The target is a CSD domain-containing protein from Pseudomonas.

Target sequence: MAEQSGKVKSMNTDLHFGWIEFEPESEEEDDQLQFELIANSGIAVGSEVTFTKVLDPNKSGKFKATAVRLCLKS

Starting antibody Fv, with heavy (HC) and light (LC) chains each numbered sequentially: VH: QVQLVQSGAEVKKPGASVKVSCKASGYTSTGYFINWVRQAPGQGLEWMGDINFQSGYAQYDKKFQGRVTMTRDTSISTAYMELSRLRSDDTAVYYCARSDYDRDPYSGFDVWGQGTTVTVSS VL: DIQMTQSPSFLSASVGDRVTITCRASQGIVSRLAWYQQKPEKAPKRLIYAADNLDSGVPSRFSGSGSGTEFTLTISSLQPEDFATYYCQQSRRGRSTFGQGTKLEIK

In silico complex, binder last:
């Protein structure tokens, strides 16, 4: 439920998904999460983002990212 | 079928630069990286860096930082690796290889170029 | 950086033998490991991705296993065409590291 941060590694704009690379809490946890692209979000490859990690209901034992937002820069 | 076709062999003197090209054909995915790997005679595989083909973002292994530049030209589906200030121990076969992140970020390199031999001698 | 250590570096075996090659990571890599076969004067060819997924067109005598830090490639019944050098590769954190290679010779 806690918000985490990461960087967008790749995007497929035709199929509306991307991958976020982040620092997991343990070495046993994968360091990439799939997320759904939303039109006009301003998110691009290399963007620093915040997100919520949730269990993927369609892939047993896997996580995905939701509530993906650009990090505000100072 | 996805194919990576590399430019031909090069012979260079120490201190020169070399630029190797890697042209992709038969590929329609937008979420892939072109990786560069070299192999000195009788030695193992050494990753040099990659470039996100869509964005142009490149990253380099520390060993090559400051001497290597990776670029691409999306209009001709071609990636490039340029290595400067060559020395004799840069003699190797240089491969380009694709990683396709569209559906599986864990896939490694599914397609390899045929290799480009670069010989650095005085 | 994550270092990959293969063992053995050199292996000699007979046609029909079961062969196992091991790759150990200096840090956990979950299942971000691939196996490659390289024959002389050829580019490497991927055999296994994500530790245990057999690539398309690769004979079923090849298999992979492991997670975390220790991984194996197994050839269940060695064939003459399996003479080659084998490499493991990790790709965690978007960077790749290869093992030093295992040269497999057929007796």
């Amino acid at each position: 439920m806690a918000e985490q941060s990461g960087k967008v590694k790749s995007m497929n704009t035709d199929l509306h998904f991307g991958w976020i690379e982040f620092e997991p809490e343990s070495e046993e946890e994968d360091d990439q999460l799939q997320f759904e692209l939303i039109a006009n979000s301003g998110i691009a490859v290399g963007s620093e983002v915040t997100f919520t990690k949730v269990l993927d209901p369609n892939k047993s034992g896997k996580f995905k990212a939701t509530a993906v937002r650009l990090c505000l820069k100072s | 079928q996805v194919q990576l076709v590399q430019s031909g062999a090069e012979v260079k003197k120490p201190g020169a630069s070399v630029k190797v090209s890697c042209k992709a054909s038969g590929y329609t995915s937008t979420g892939y990286f072109i990786n560069w790997v070299r192999q000195a005679p009788g030695q193992g595989l050494e990753w040099m860096g990659d470039i996100n083909f869509q964005s142009g973002y490149a990253q380099y292994d520390k060993k090559f930082q400051g001497r290597v530049t990776m670029t691409r030209d999306t209009s001709i589906s071609t990636a490039y690796m340029e290595l400067s200030r060559l020395r004799s121990d840069d003699t190797a076969v240089y491969y380009c290889a694709r990683s396709d992140y569209d559906r599986d970020p864990y896939s490694g390199f599914d397609v390899w170029g045929q290799g480009t031999t670069v010989t650095v001698s005085s | 950086d994550i270092q990959m250590t293969q063992s053995p570096s050199f292996l000699s075996a007979s046609v029909g033998d079961r062969v196992t090659i091991t790759c150990r990571a200096s840090q956990g890599i979950v299942s971000r490991l691939a196996w490659y076969q390289q024959k002389p004067e050829k580019a490497p060819k991927r055999l296994i991705y994500a530790a245990d997924n057999l690539d398309s067109g690769v004979p079923s005598r090849f298999s992979g296993s492991g997670s975390g830090t220790e991984f194996t490639l197994t050839i269940s019944s060695l064939q003459p065409e399996d003479f080659a050098t084998y490499y493991c590769q990790q790709s965690r954190r978007g960077r790749s590291t290869f093992g030093q290679g295992t040269k497999l010779e057929i007796k």

Every structure and outcome here is a computational prediction, with no experiment to confirm it.

Q: The starting design is our template, and its LC R32 forms salt bridges with target D30 and D31. Does LC R32→F leave binding better or worse?

A: Worse, by prediction, and the mutant has no reliable pose to inspect. Phenylalanine offers neither charge nor a hydrogen-bond donor, so it probably makes a poor partner for these carboxylates.

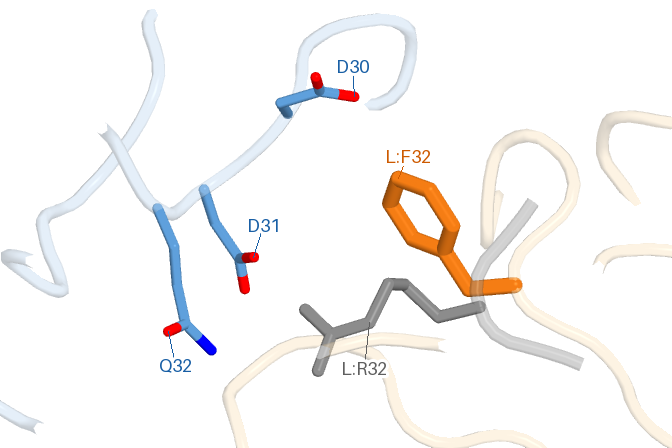
LC R32→F beside target D30, D31 and Q32, with the old side chain gray, the new one orange and target residues blue. Each close-up shows one of several predicted models, with close polar atoms joined by dashes; the text goes by what most predictions agree on, which may be fewer bonds.

Q: HC Y57 rests against target V45 and G46. LC R93 forms a salt bridge with target E23, and the backbones of LC R93 and G94 hydrogen-bond to target D31 and E21, respectively. Is there any benefit from HC Y57→V + LC R93→Y + LC G94→W?

A: None; the set is a predicted liability, and its contacts are uncertain. Reduced packing, lost charge or crowding at the former glycine could each be responsible.

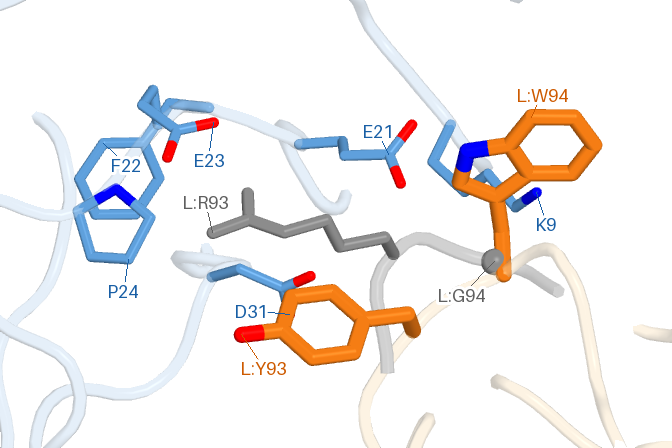
LC R93→Y + LC G94→W near target E21, E23 and D31.

Q: HC Y106 lies against target D30 and hydrogen-bonds to it. A colleague expects HC Y106→D to bind more poorly than the template. Do you agree?

A: The prediction sides with the colleague. No dependable pose emerges, but aspartate would bring negative charge to an acidic loop of the target, making repulsion a plausible cause.

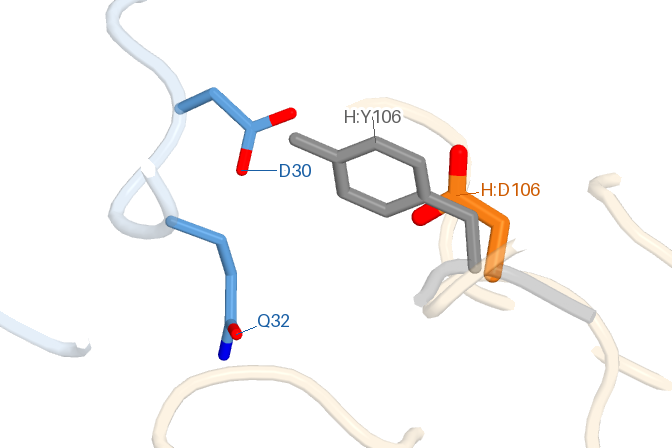
HC Y106→D with target D30 and Q32.

Q: HC F33 leans on target K9, HC R103 grazes target W19, and LC R32 pairs with target D30 and D31. How would you characterise the impact of HC F33→Y + HC R103→W + LC R32→Y on the bound state?

A: Its predicted stability is about the same, so the template stays. HC Y33 keeps the packing and adds a hydrogen bond to the target K9 backbone, while HC W103 meets target L15. LC Y32 sits against target D30 and hydrogen-bonds to it and to K62. Elsewhere, HC D50 gains a salt bridge with target K9, and HC N52 and LC V30 settle against target V45 and E28, respectively. These gains may offset the lost arginine salt bridges.

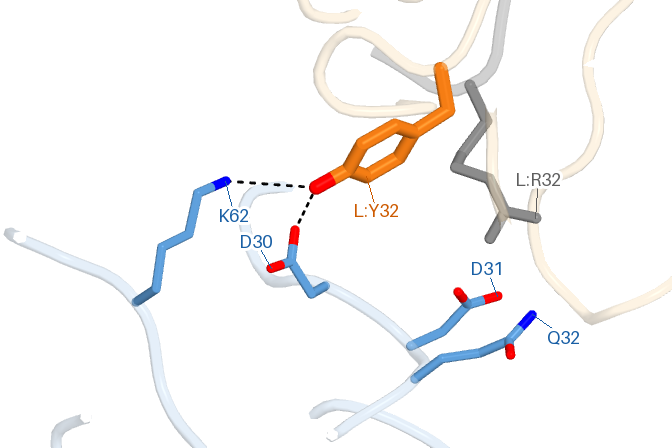
LC R32→Y among target D30, D31, Q32 and K62.

Q: HC D102 hydrogen-bonds to target N12. How would HC D102→I alter engagement with the target?

A: It greatly weakens predicted engagement, leaving no trustworthy pose. Beyond removing that bond, a branched, nonpolar side chain may disturb the shape of CDR-H3.

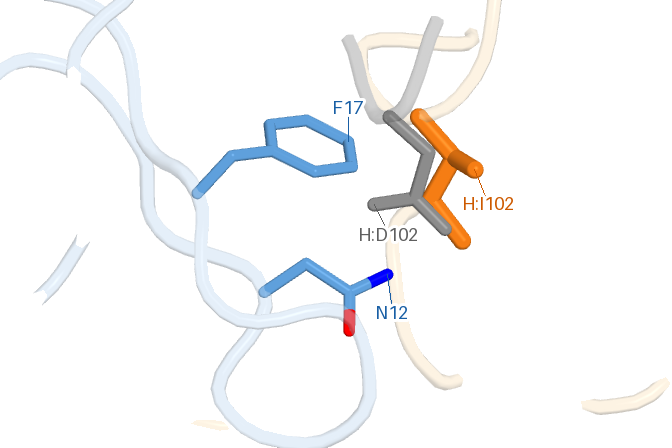
HC D102→I beside target N12 and F17.

Q: The ring of HC F33 lies along target K9. Does HC F33→S improve binding?

A: No, computed binding is worse. The new contacts cannot be placed with confidence, but serine is probably too small to cover lysine's hydrocarbon stretch as a ring can.

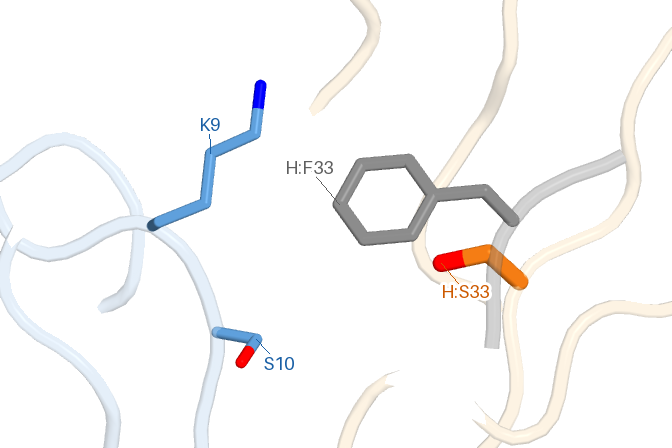
HC F33→S with target K9 and S10.

Q: LC R92 presses against target E27 and hydrogen-bonds to the backbone of target E27 and E29. Tell me, is binding better or worse with LC R92→K?

A: Worse, according to the prediction, which gives no clear pose. Lysine keeps the charge, suggesting that arginine's reach and its broad array of hydrogen-bond donors matter here.

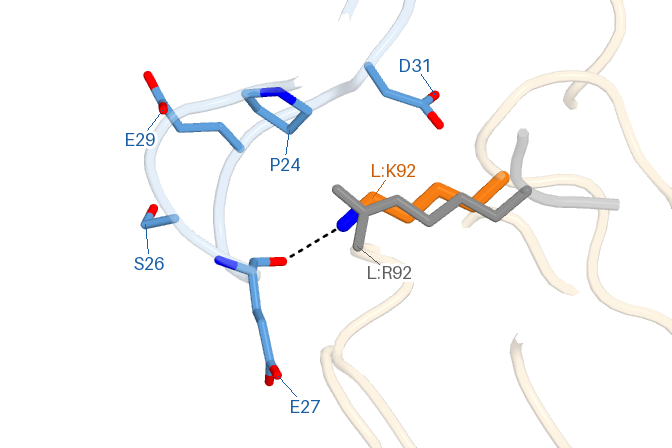
LC R92→K near target E27, E29 and D31.

Q: HC R103 only brushes target W19, whereas LC R92 holds target E27 and E29, and LC R93 holds target E23 and D31. Is anything gained from HC R103→W + LC R92→W + LC R93→K?

A: No, predicted binding suffers, and the bound arrangement is unresolved. Losing the CDR-L3 arginines may loosen the hold on the acidic loop, though this mutant cannot separate the three changes.

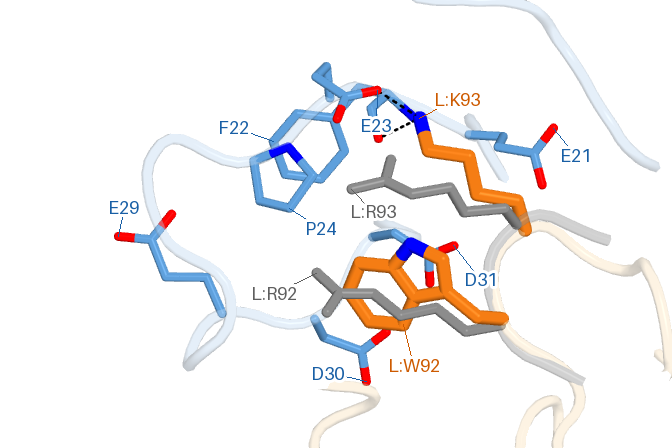
LC R92→W + LC R93→K near target E21, E23, E29 and D31.

Q: LC V30 skims the target from E27 to D30. Is it true, as my colleague thinks, that LC V30→T binds more poorly?

A: No, predicted binding is comparable, and we keep the template. Threonine skims the same residues; it resembles valine in size, and its hydroxyl apparently finds no steady partner.

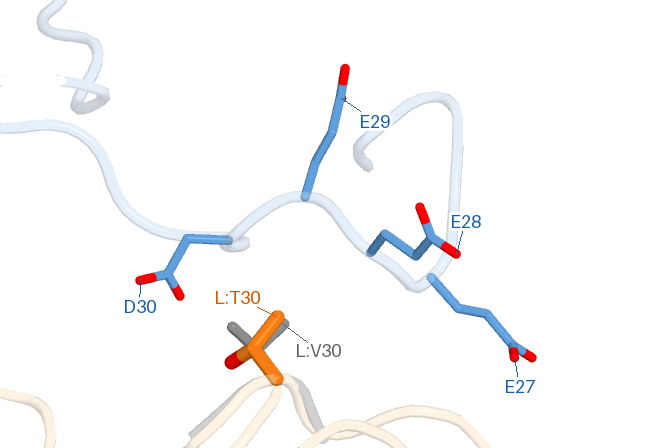
LC V30→T alongside target E27, E28, E29 and D30.

Q: HC P105, in CDR-H3, nestles against target W19 and Q32. What does HC P105→G do to the bound state?

A: The modelled bound state is stabilised, and this mutant becomes the template. Glycine hardly reaches those residues, but its neighbours' contacts shift. The backbone hydrogen bond to target W19 passes from HC Y101 to HC D102. HC R103 now hydrogen-bonds to the target L15 backbone and, through its own backbone, to target Q34. Meanwhile HC D102 releases target N12, and HC Y106 loses its packing against target D30. Removing proline's constraint may let the whole loop fit better.

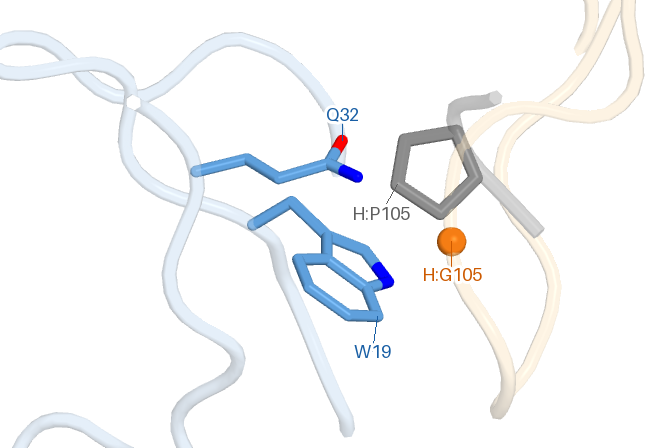
HC P105→G with target W19 and Q32.

Q: HC Y32, in CDR-H1, has no lasting contact with the target. How would HC Y32→V affect engagement?

A: It weakens predicted engagement. Valine makes no steady contact either, yet HC R103 loses a hydrogen bond to target Q34 and a salt bridge with target E36, and LC R92 loses its packing against target E27. The tyrosine may therefore support the binding loops indirectly.

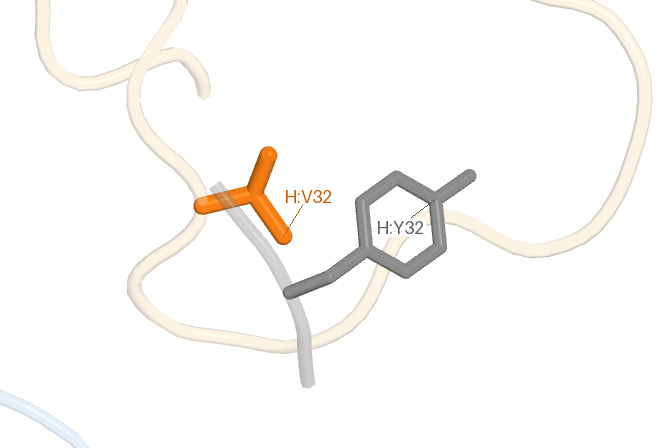
HC Y32→V, with no target residue close enough to draw.

Q: HC F109, in CDR-H3, also lacks a regular partner on the target. Does HC F109→L improve binding?

A: No, it is computed to be roughly neutral and is not kept. Leucine likewise stays off the target, and may fill the same hydrophobic role within the antibody.

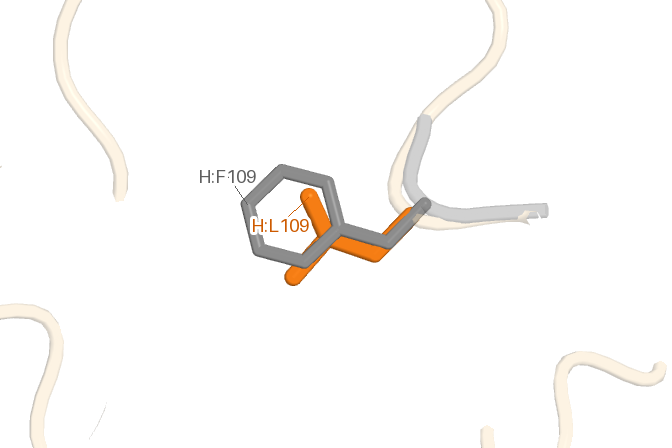
HC F109→L, with no target residue in drawing range.

Q: HC D100, in the same loop, makes no consistent target contact. Does HC D100→N leave binding better or worse?

A: Neither; predicted binding is about equal, and the template stands. Asparagine gains no steady contact, so the charge here seems to matter little.

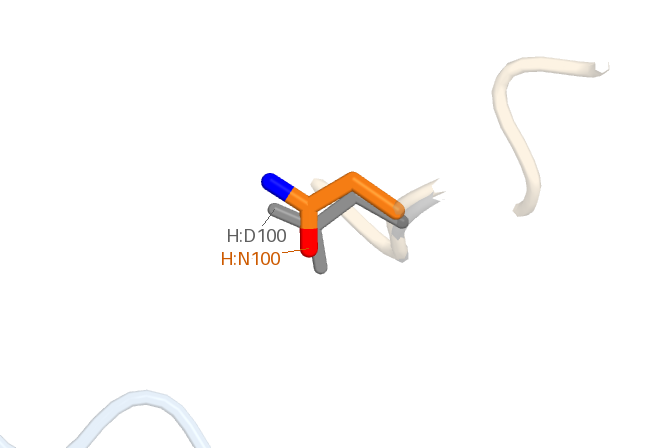
HC D100→N, with no target residue near enough to show.

Q: In the template, HC F33 only grazes target K9 and S10, and LC S31 has no stable target contact. HC R103 hydrogen-bonds with target L15, Q34 and K59, leans on target F17 and forms a salt bridge with target E36. Any benefit from HC F33→Y + HC R103→M + LC S31→K?

A: None; it is a large predicted liability, without a credible pose. Methionine cannot reproduce arginine's polar side-chain contacts, which is one possible cause. However, an earlier combination tolerates tryptophan there on the starting template, and no change is isolated here.

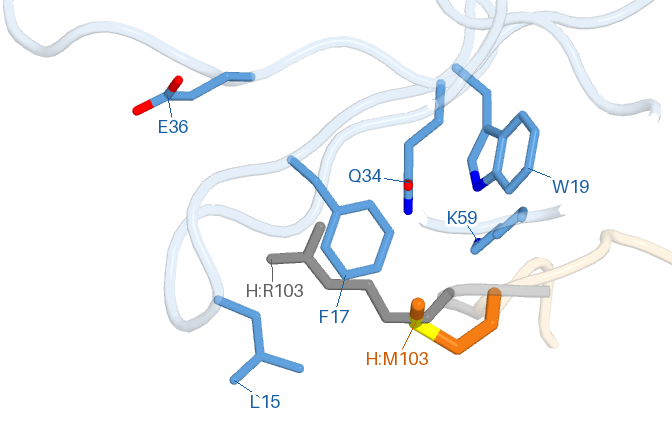
HC R103→M among target L15, F17, Q34, E36 and K59.

Q: HC Y101 lies across target K9, S10 and W19. My colleague suspects that HC Y101→T weakens binding. What is your opinion?

A: The prediction agrees, and the loss is large. The mutant's placement is uncertain, but threonine is probably too short to span these strand residues as the aromatic ring does.

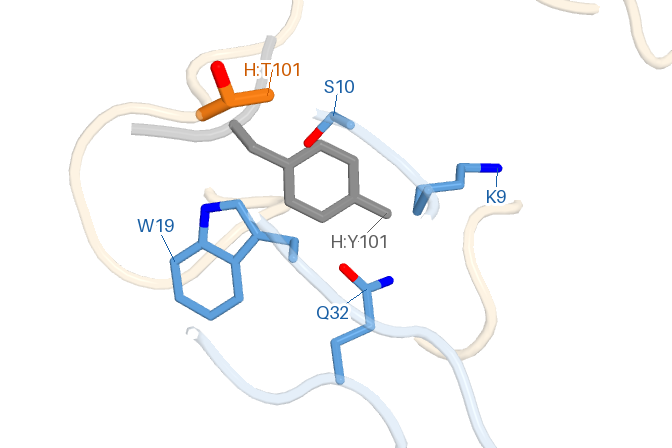
HC Y101→T with target K9, S10, W19 and Q32.

Q: HC F33 still makes only glancing contact with target K9 and S10, while HC G108 and LC S91 have no steady target partners. How would you characterise the bound state after HC F33→Y + HC G108→F + LC S91→R?

A: It is predicted to be greatly stabilised, and all three changes enter the template. HC Y33 fits against target K9 and hydrogen-bonds to its backbone, while HC F108 and LC R91 make no lasting target contact. HC Y57 gains packing against target K7 and G46. HC R103 gives up its bond to target L15, its packing against target F17 and its backbone bond to target Q34.

The tyrosine hydroxyl plausibly helps, but HC F33→Y also appears in a neutral mutant and a far worse one, so it cannot take sole credit. The other changes may reshape the loops; the contacts alone do not explain so large a gain.

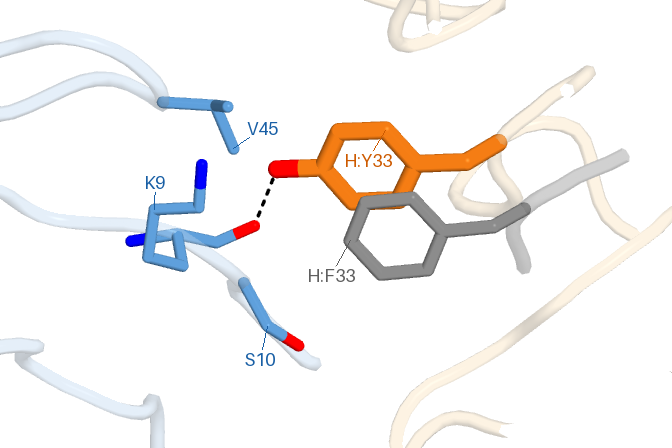
HC F33→Y beside target K9, S10 and V45.

The best design overall carries HC F33→Y + HC P105→G + HC G108→F + LC S91→R. It is predicted to bind far better than the start, with moderate confidence in its modelled interface.

Final sequence: VH: QVQLVQSGAEVKKPGASVKVSCKASGYTSTGYYINWVRQAPGQGLEWMGDINFQSGYAQYDKKFQGRVTMTRDTSISTAYMELSRLRSDDTAVYYCARSDYDRDGYSFFDVWGQGTTVTVSS VL: DIQMTQSPSFLSASVGDRVTITCRASQGIVSRLAWYQQKPEKAPKRLIYAADNLDSGVPSRFSGSGSGTEFTLTISSLQPEDFATYYCQQRRRGRSTFGQGTKLEIK

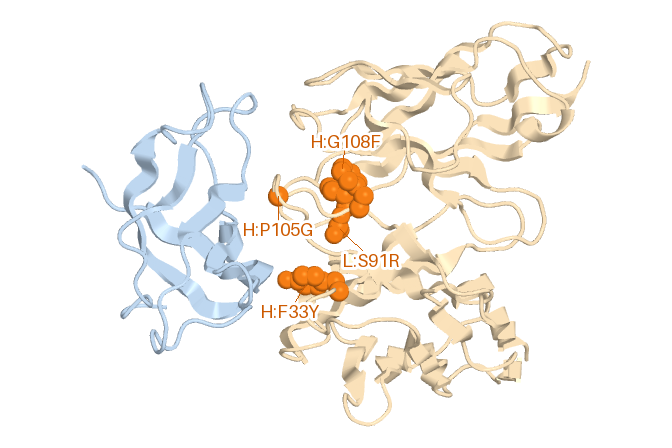
The final complex, with the target pale blue, the binder pale orange and side chains that differ from the start as orange spheres.

What, then, does this target want? Over its strands, the predictions favor aromatic side chains: HC Y33 on target K9, HC Y101 across target K9, S10 and W19, and HC Y57 over target K7, V45 and G46. Along its acidic loop they favor arginines: LC R32 at target D30 and D31, LC R92 at target E27, E29 and D31, and LC R93 at target E23. The backbones of HC D102, LC G28 and LC G94 add hydrogen bonds to target W19, E27 and E21, respectively.

Behind these contacts, the predictions favor flexible HC G105 and aromatic HC Y32, with HC F108 and LC R91 supported only as a set with HC Y33. They argue against shrinking the contact aromatics, placing an acid opposite target D30, putting a purely nonpolar side chain at HC D102 or LC R32, and assuming that lysine can stand in for LC R92.